Mutational analysis of a minibinder against an ABM domain-containing protein

The starting design is a helical minibinder of 87 residues. It lays its third helix across strands and helices of the target, an ABM domain-containing protein from Actinomycetota, with its second and fourth helices on either side. Every statement about binding rests on a prediction, and the structures too are computed rather than measured.

Target sequence, possibly one domain of the protein: MPFARVVSFEGVSKDRMDEMNREMESGEPPEGFPPSELVALHDAEAEKSLVIIIFETEDDYKRGDEILDAMPAGDTPGRRTSVAKYNVAARMKS

Starting design: GEEERRELRDRLAARVAGSTGLDPADRERVMRIIELVAKEVVEALRNGEVEEAKRFLYMIKKAYLFEYPRLARALSTLYRAVMEELD

Predicted starting complex, target first:
Amino acid sequence: MPFARVVSFEGVSKDRMDEMNREMESGEPPEGFPPSELVALHDAEAEKSLVIIIFETEDDYKRGDEILDAMPAGDTPGRRTSVAKYNVAARMKS
Amino acid sequence: GEEERRELRDRLAARVAGSTGLDPADRERVMRIIELVAKEVVEALRNGEVEEAKRFLYMIKKAYLFEYPRLARALSTLYRAVMEELD
């Protein structure tokens, strides 16, 4: 059962998001990594973003969450305001 | 075995430790995370879960770009090191 780790940020300027997007495009994704497994959403006017990571199993979520939370939040490009766990109730695939 | 896995983790961690641009305090925190990630990746590789290990490492690397950019750079080095070990 898939779970989503949803992280909210404030203070994320357009310039910072553009820089992060350029870095996101570096490197080759492994075979079978669907684009929807990591989605970054940005409201440039409000300077807010959401980063959604979908883990295919709860065990993968727990491992990922432990690793991602081990670093203090003070080094983020903006200010992290929340971290939330969701069950993925529906996901469109073709 | 277990000794081979430990040597692989240490080799991977050593390659990341040679990265530049980190202050001493940040370096220590970054290396603790790198060792956790390397441990998970090496365990998955031992279990024959090669594609799962690659996807996990890539996802963690990209997630840290948004949460901890300096760590994301170190994870890029780890990613390359793992891919070289698989060649």
């Amino acid at each position: 059962m898939p779970f989503a780790r949803v992280v909210s940020f404030e203070g994320v300027s357009k310039d910072r998001m553009d820089e992060m997007n350029r870095e996101m495009e570096s490197g080759e994704p492994p075979e079978g990594f669907p684009p929807s497994e990591l989605v970054a959403l940005h409201d440039a006017e409000a300077e807010k973003s959401l980063v959604i990571i979908i883990f295919e199993t709860e065990d993968d979520y727990k491992r990922g969450d432990e690793i991602l939370d081990a670093m203090p939040a003070g080094d983020t490009p903006g200010r992290r305001t929340s971290v939330a766990k969701y069950n993925v109730a529906a996901r469109m695939k073709s | 075995g277990e000794e081979e896995r430990r040597e692989l983790r240490d080799r991977l961690a050593a390659r990341v430790a040679g990265s530049t641009g980190l202050d001493p305090a940040d370096r220590e925190r970054v290396m603790r995370i790198i060792e956790l990630v390397a441990k998970e990746v090496v365990e998955a590789l031992r279990n024959g879960e090669v594609e799962e290990a690659k996807r996990f490492l890539y996802m963690i690397k990209k997630a840290y770009l948004f949460e901890y950019p300096r760590l994301a750079r170190a994870l890029s080095t780890l990613y390359r090191a793992v891919m070289e070990e698989l060649d």

The binder's F56, I60 and Y64 lie along the target helix bearing G64, I67 and L68, while its M59, A63, F66 and E67 reach the target's strands. Its R55 and Y58 meet the target loop around P30 and F33. A script chooses the mutations and applies each set to the incumbent, the best design so far. Below, residues belong to the binder unless assigned to the target.

With F66→Y/Y68→H, predicted binding improves over the starting design. Position 66, in the third helix, keeps its aromatic packing against target M17, M20, M24, A40 and V51, and the added hydroxyl forms a hydrogen bond with target N21. In the following loop, histidine retains the contact with target M71, reaches target D75 and bonds to the backbone of target L68. Both mutations seem to add polar interactions while preserving packing, although their contributions cannot be separated. This design becomes the incumbent.

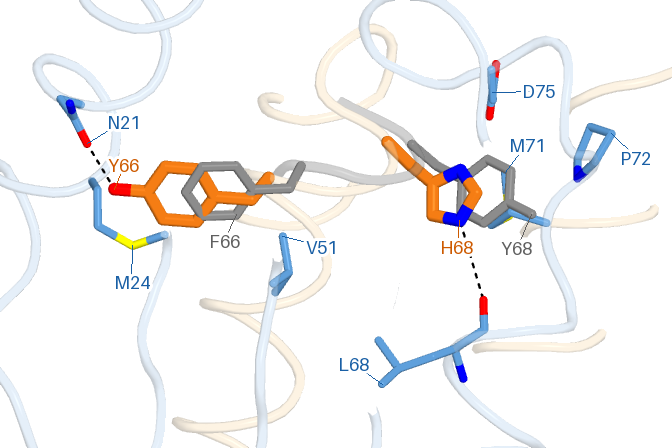
F66→Y/Y68→H near target N21, M24, L68, M71 and D75, with old side chains in gray, new ones in orange and target residues in blue. The close-ups each come from a single predicted structure, whose polar contacts are dashed; the discussion ignores those that don't recur across predictions.

When K62→A/E67→L/A72→Y is set against the incumbent, the predicted advantage goes to the variant by a wide margin. E67 forms a salt bridge with target R5 but lies among the nonpolar target residues V7, F9 and V51. Leucine gives up the bridge, keeps that packing and adds target L68, plausibly sparing the cost of burying a charge. In the fourth helix, where A72 only grazes target E23, tyrosine rests against target E23 and E25 and bonds to the latter's backbone. A62 relinquishes the lysine's contact with target M24, and the backbone bond of H68 shifts to target D75. All three mutations are carried forward in the new incumbent.

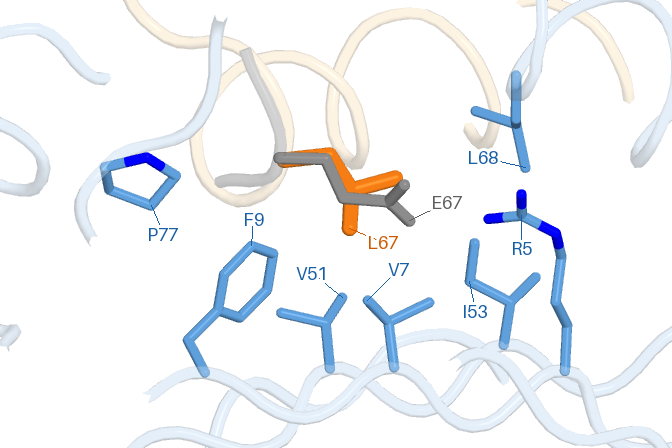
E67→L among target R5, V7, F9, V51 and L68.

Predicted binding under A63→H/L65→P is severely impaired. In the incumbent, A63 sits against target I53 and L65 against target M20 and M24. The variant has no reliable pose, so its contacts cannot be read. Histidine may be too large for the alanine's place, and proline, which lacks a backbone amide hydrogen, may disrupt the third helix. The incumbent stands.

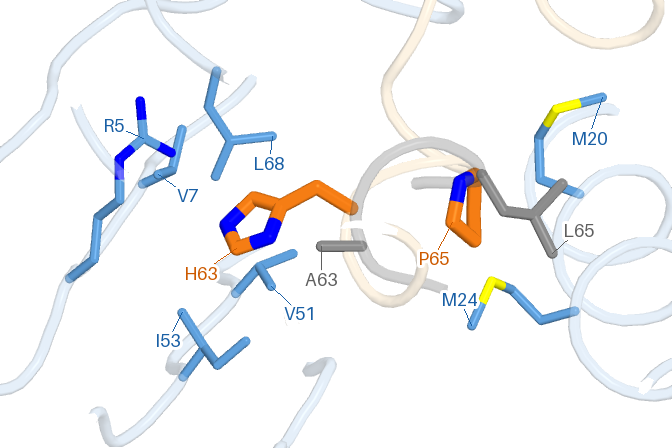
A63→H/L65→P with target M20, M24, I53 and L68.

After E40→D/K54→L/R70→K, the binder is expected to hold the target more loosely than the incumbent does. The shorter aspartate in the second helix keeps the salt bridge to target R63 but no longer packs against it. Lysine at 70 still touches target D75 without the arginine's salt bridge, while position 54 remains at the fringe, near target P30. Preserving a charge evidently need not preserve its interactions, which also depend on reach and shape. The mutations are dropped.

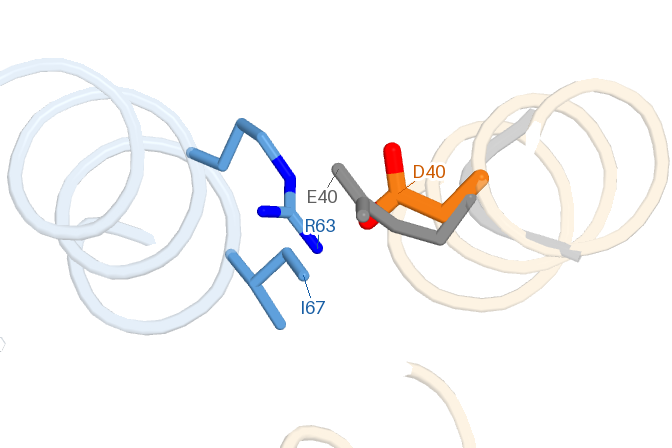
E40→D beside target R63 and I67.

For F56→P/I60→Y/L67→M, the computed verdict is strongly unfavorable. The ring of F56 covers target F55, D60, R63, G64 and I67, whereas proline makes no lasting contact and may also distort the helix. Tyrosine at 60 keeps much of the isoleucine's packing but loses target F55. Methionine at 67 has the same partners as leucine, so the likelier cause lies at 56 and 60.

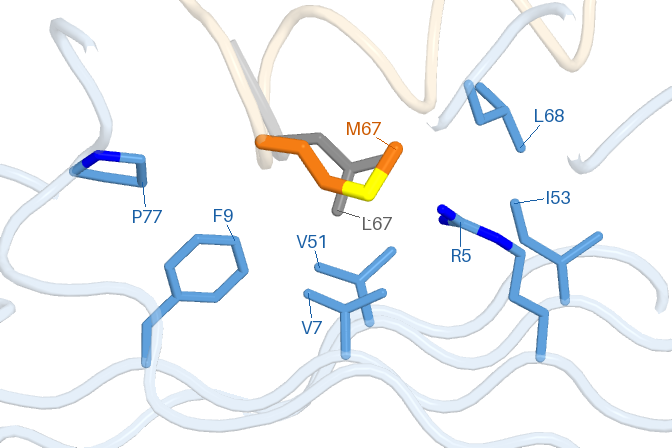
L67→M among target V7, F9, V51 and L68.

With P69→Y/R80→N, predicted binding suffers greatly. P69, at the start of the fourth helix, touches target M20 and P77, and tyrosine keeps only the former. Asparagine at 80 is short and neutral, and the salt bridge to target E25 disappears. Nearby, H68 loses its backbone bond and Y72 its packing on target E25, suggesting that this flank of the binder sits less well.

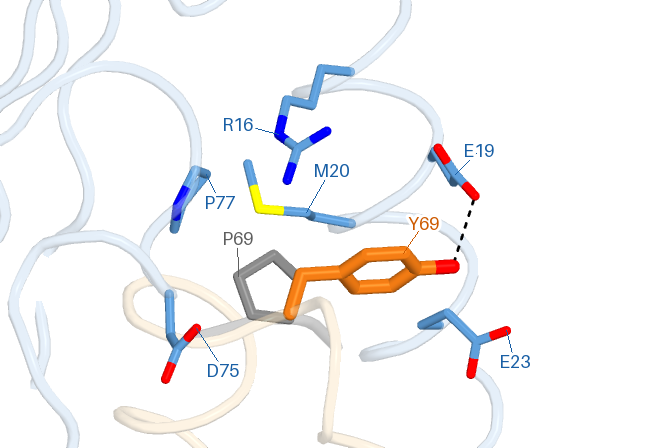
P69→Y near target M20, E23 and P77.

Between F56→L/H68→Y and the incumbent, the prediction heavily favors the incumbent. Leucine at 56 retains target F55 and R63 but leaves target D60, G64 and I67. Tyrosine restored at 68 trades the backbone bond to target D75 for one to target L68, and adds packing on target D75 and T76 and a hydrogen bond to target R80. These gains do not rescue the design. A plausible reading is that leucine cannot cover the target helix as a flat ring does.

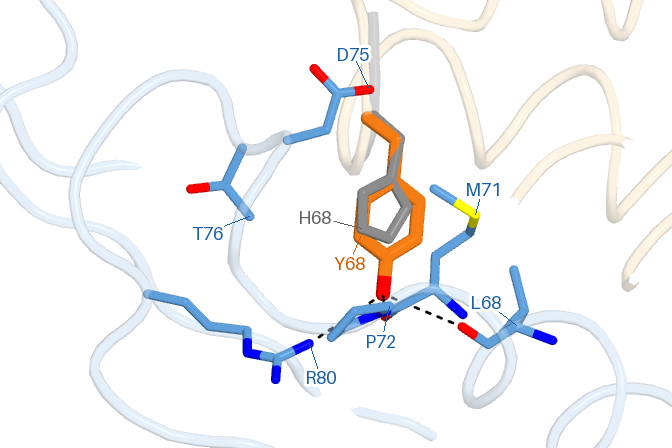
H68→Y among target L68, M71, D75, T76 and R80.

Modelled binding under R32→Q/F56→L/Y72→D is greatly weakened. Glutamine in the second helix forfeits the arginine's salt bridge to target E66, and leucine at 56 now touches only target F55. Aspartate at 72 loses the tyrosine's packing and backbone bond, and places a negative charge beside target E23. Each mutation removes an interaction, so none can be singled out.

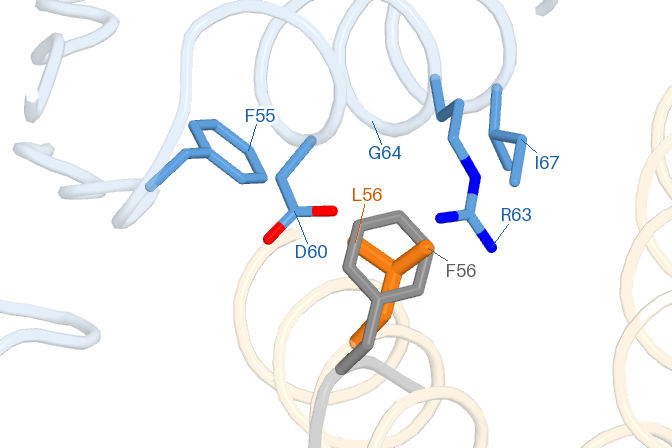
F56→L against target F55, D60, R63, G64 and I67.

After M59→F/A63→F/L71→F, the predicted hold on the target is much looser than the incumbent's. Phenylalanine at 59 abandons target F33, I53 and F55, keeping target E37 and meeting target P29 and L38. At 63 the ring extends beyond target I53 to target L38, V51, I52 and L68, and at 71 it adds target D75 to target M71. Broader contact need not mean a better fit. The rigid rings may crowd a site that suits a flexible methionine and a small alanine.

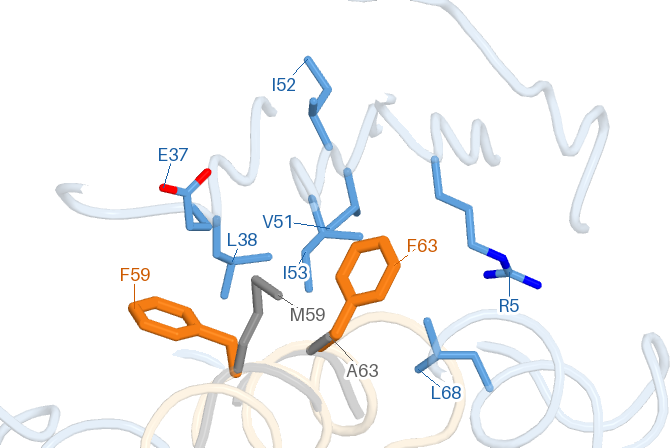
M59→F/A63→F near target E37, L38, V51, I53 and L68.

The computed verdict on M59→G/L67→F is unfavorable. Glycine only brushes target F33 and I53, removing the methionine's link between the target's loop and strands, and it also tends to destabilize helices. Phenylalanine at 67 keeps the leucine's partners and adds target I53, but A63 loses that same residue and Y66 loses target M20. The ring may therefore gain contact at its neighbors' expense.

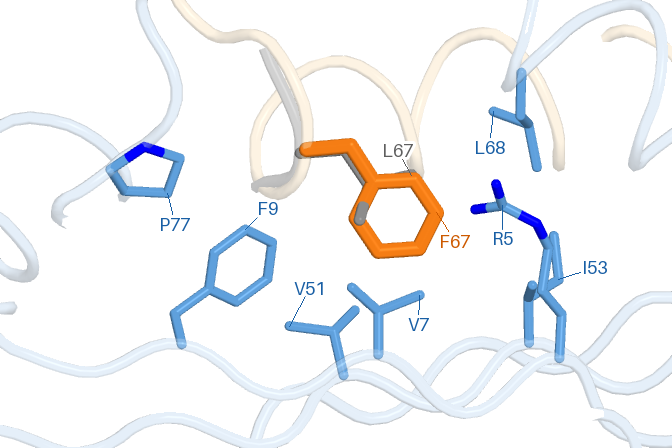
L67→F among target V7, F9, V51, I53 and L68.

With R29→P/I60→T, predicted binding falls sharply. I60 fills a nonpolar site formed by target F55, G64, I67 and L68, whereas the smaller, more polar threonine scarcely reaches target I67. Proline at 29 exchanges target M71 for target P72 and may disturb the second helix. Consistent with this, R32 and L36 lose their interactions with target E66, and L36 also leaves target I67.

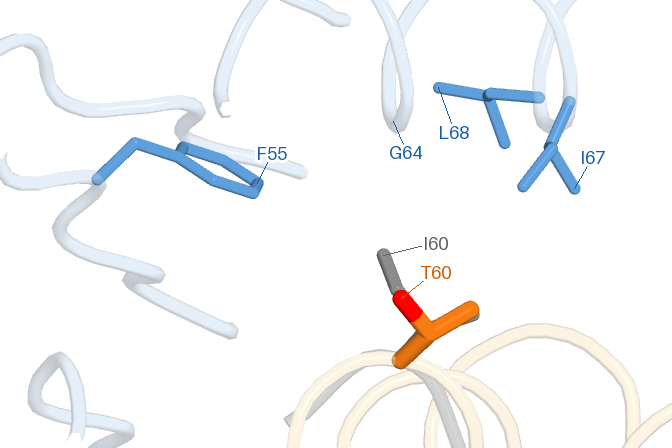
I60→T facing target F55, G64, I67 and L68.

Comparing R55→Y/F56→K/S76→G with the incumbent gives the incumbent a large predicted advantage. No dependable pose emerges, so only the former contacts offer guidance. R55 lies along target P30, G32 and F33 and bonds to the backbone of target E31, while S76 is peripheral. Lysine would replace the ring at 56 with a positive charge near target R63, which may be unwelcome.

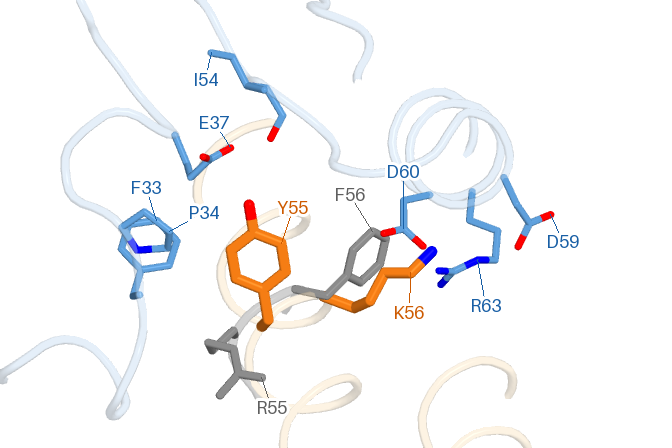
R55→Y/F56→K, with the variant laid onto the earlier design's pose, near target F33, E37, D60 and R63.

Under R29→V/I33→M/A63→L, predicted binding is badly impaired. R29 and I33, in the second helix, ordinarily touch target M71 and A70 respectively, but the variant cannot be placed with confidence. Leucine is nonpolar like target I53, so any difficulty at 63 would more likely come from size than from polarity. The accompanying mutations leave that inference open.

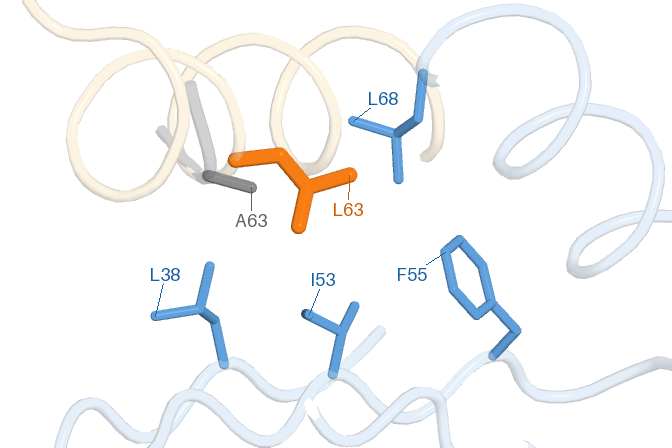
A63→L beside target L38, I53, F55 and L68.

After Y66→R/H68→L, the binder is predicted to hold on far more loosely than the incumbent does. Its position on the target is uncertain. Arginine would bring a charge into the methionine-rich site that accommodates the tyrosine ring, and leucine at 68 has no side-chain group able to bond to the backbone of target D75. Either change could contribute.

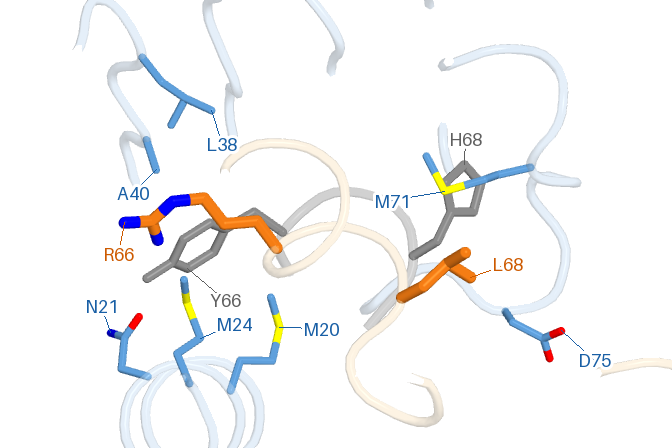
Y66→R/H68→L near target M20, N21, M24, M71 and D75.

For Y58→W/Y66→S/L67→W, the modelled verdict is decidedly unfavorable. Tryptophan at 58 keeps target P29, P30 and F33 and adds packing and a backbone bond at target E28. Serine at 66, however, retains only target M20 and loses the bond to target N21. Tryptophan at 67 leaves the leucine's site and merely skims target F9, T76 and P77. Too little bulk at 66 and too much at 67 probably outweigh the gain at the edge.

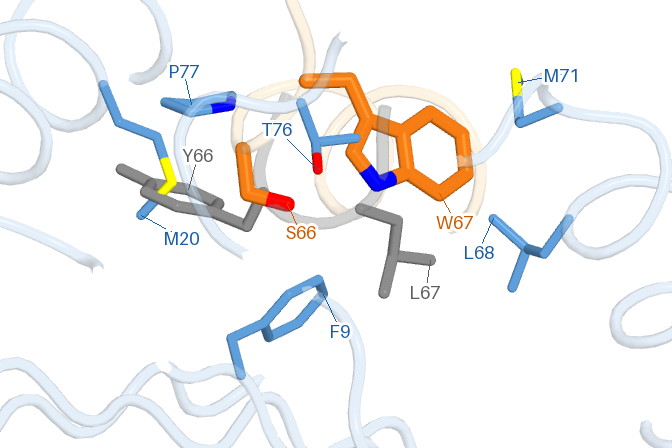
L67→W/Y66→S, with the old binder laid onto the new pose, near target F9, M20, T76 and P77.

With F56→E/I60→W, predicted binding suffers heavily. Glutamate at 56 finds no stable partner, even though target R63 borders the site. Tryptophan at 60 keeps target G64 and I67 but loses target F55 and L68, and R32 and L36 come away from the same target helix. The large indole apparently cannot sit as deeply as isoleucine or replace the neighboring ring.

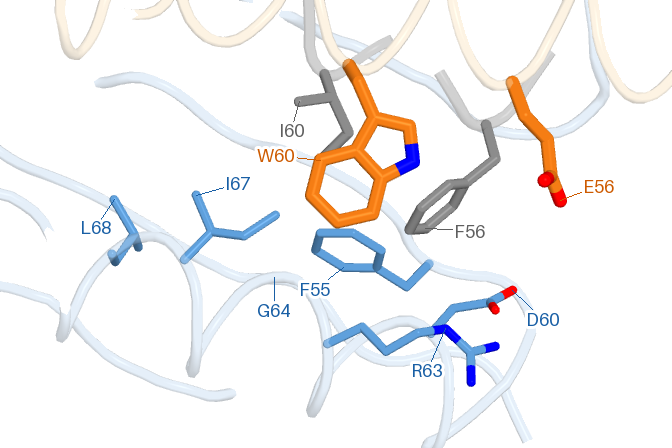
I60→W/F56→E along target F55, R63, G64, I67 and L68.

Weighing E40→Y/L67→F against the incumbent, the prediction lies far on the incumbent's side. Tyrosine still packs against target R63 but cannot form the salt bridge, which passes to E43. Phenylalanine at 67 again reaches target I53, and again A63 loses target I53 and Y66 loses target M20. The repetition supports crowding at 67, though the contacts do not explain why this loss exceeds that of M59→G/L67→F.

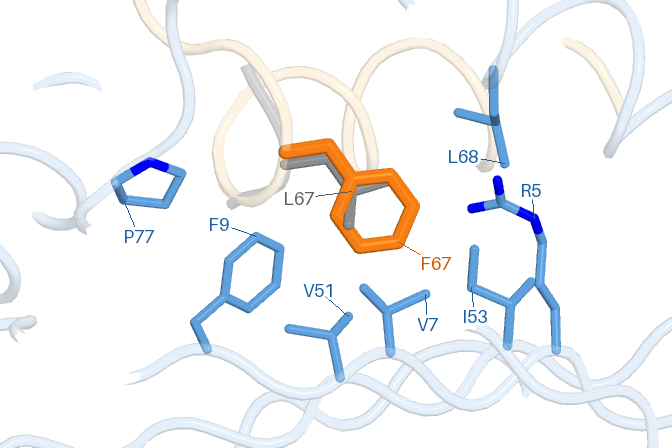
L67→F with target V7, F9, V51 and I53.

Computed binding under Y66→K/P69→F is strongly impaired. No trustworthy pose is obtained. Lysine, like arginine, would put a charge among the target's methionines in place of an aromatic ring. Phenylalanine would add bulk where the compact proline meets target M20 and P77, and could alter the turn into the fourth helix.

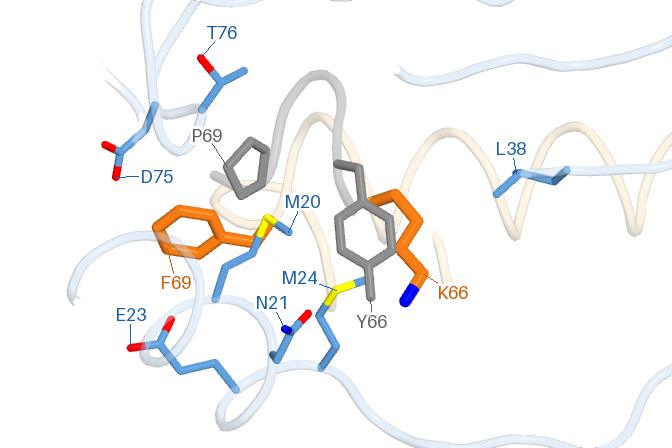
Y66→K/P69→F near target M20, N21, M24 and D75.

After A63→V/Y64→R/L67→F, the expected hold is much weaker than the incumbent's. The pose is again unresolved. Y64 normally packs against target I67 and L68 and bonds to the backbone of the former, a nonpolar setting probably ill suited to arginine. Valine and phenylalanine both enlarge side chains facing the target's strands and may compete for room near target I53.

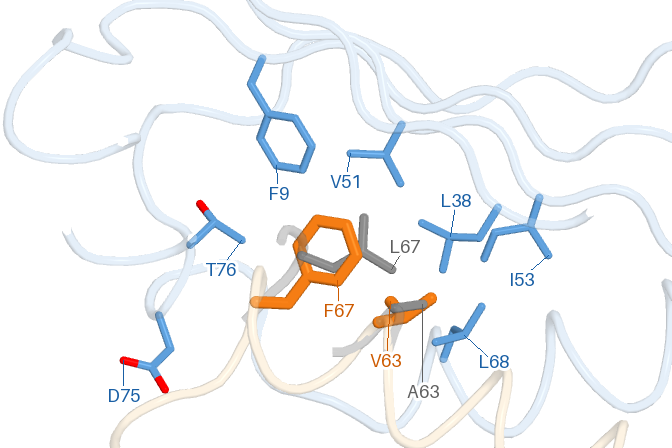
L67→F/A63→V near target F9, L38, V51, I53 and L68.

The best design overall is therefore the second, carrying K62→A/F66→Y/E67→L/Y68→H/A72→Y. It is predicted to bind far better than the starting design, and its interface is modelled with confidence.

Final design: GEEERRELRDRLAARVAGSTGLDPADRERVMRIIELVAKEVVEALRNGEVEEAKRFLYMIKAAYLYLHPRLYRALSTLYRAVMEELD

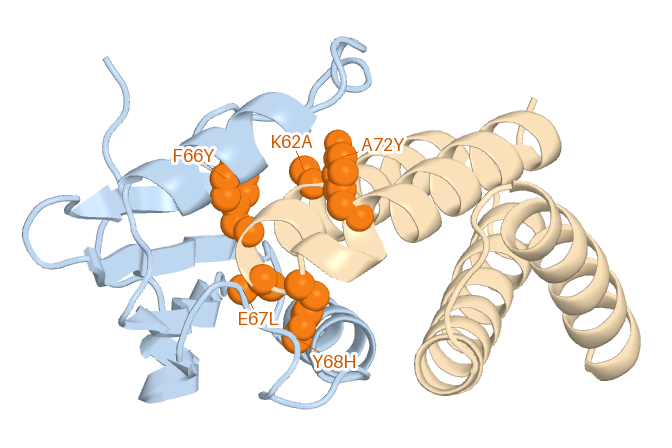
The whole final complex, with the target in pale blue, the binder in pale orange and the side chains that differ from the start as orange spheres.

The predictions favor a closely fitted nonpolar core on the binder's third helix, although mutations made in groups leave each individual preference an inference. That core has phenylalanine at 56, isoleucine at 60 and tyrosine at 64 along the target helix around G64, I67 and L68. It places a flexible methionine at 59 and a small alanine at 63 over target I53, and leucine at 67 against target V7, F9 and V51. At 66 it uses an aromatic ring among the target's methionines, with a hydroxyl for target N21.

Around this core, the favored design has a compact proline at 69 and backbone hydrogen bonds from R55, H68 and Y72. Long charged side chains at 32, 40, 70 and 80 pair with target E66, R63, D75 and E25 respectively. The predictions argue against charges in the nonpolar core, prolines within the contacting helices, loss of the rings at 56 and 66, added bulk at 60, 63 or 67, and negative charge beside target E23.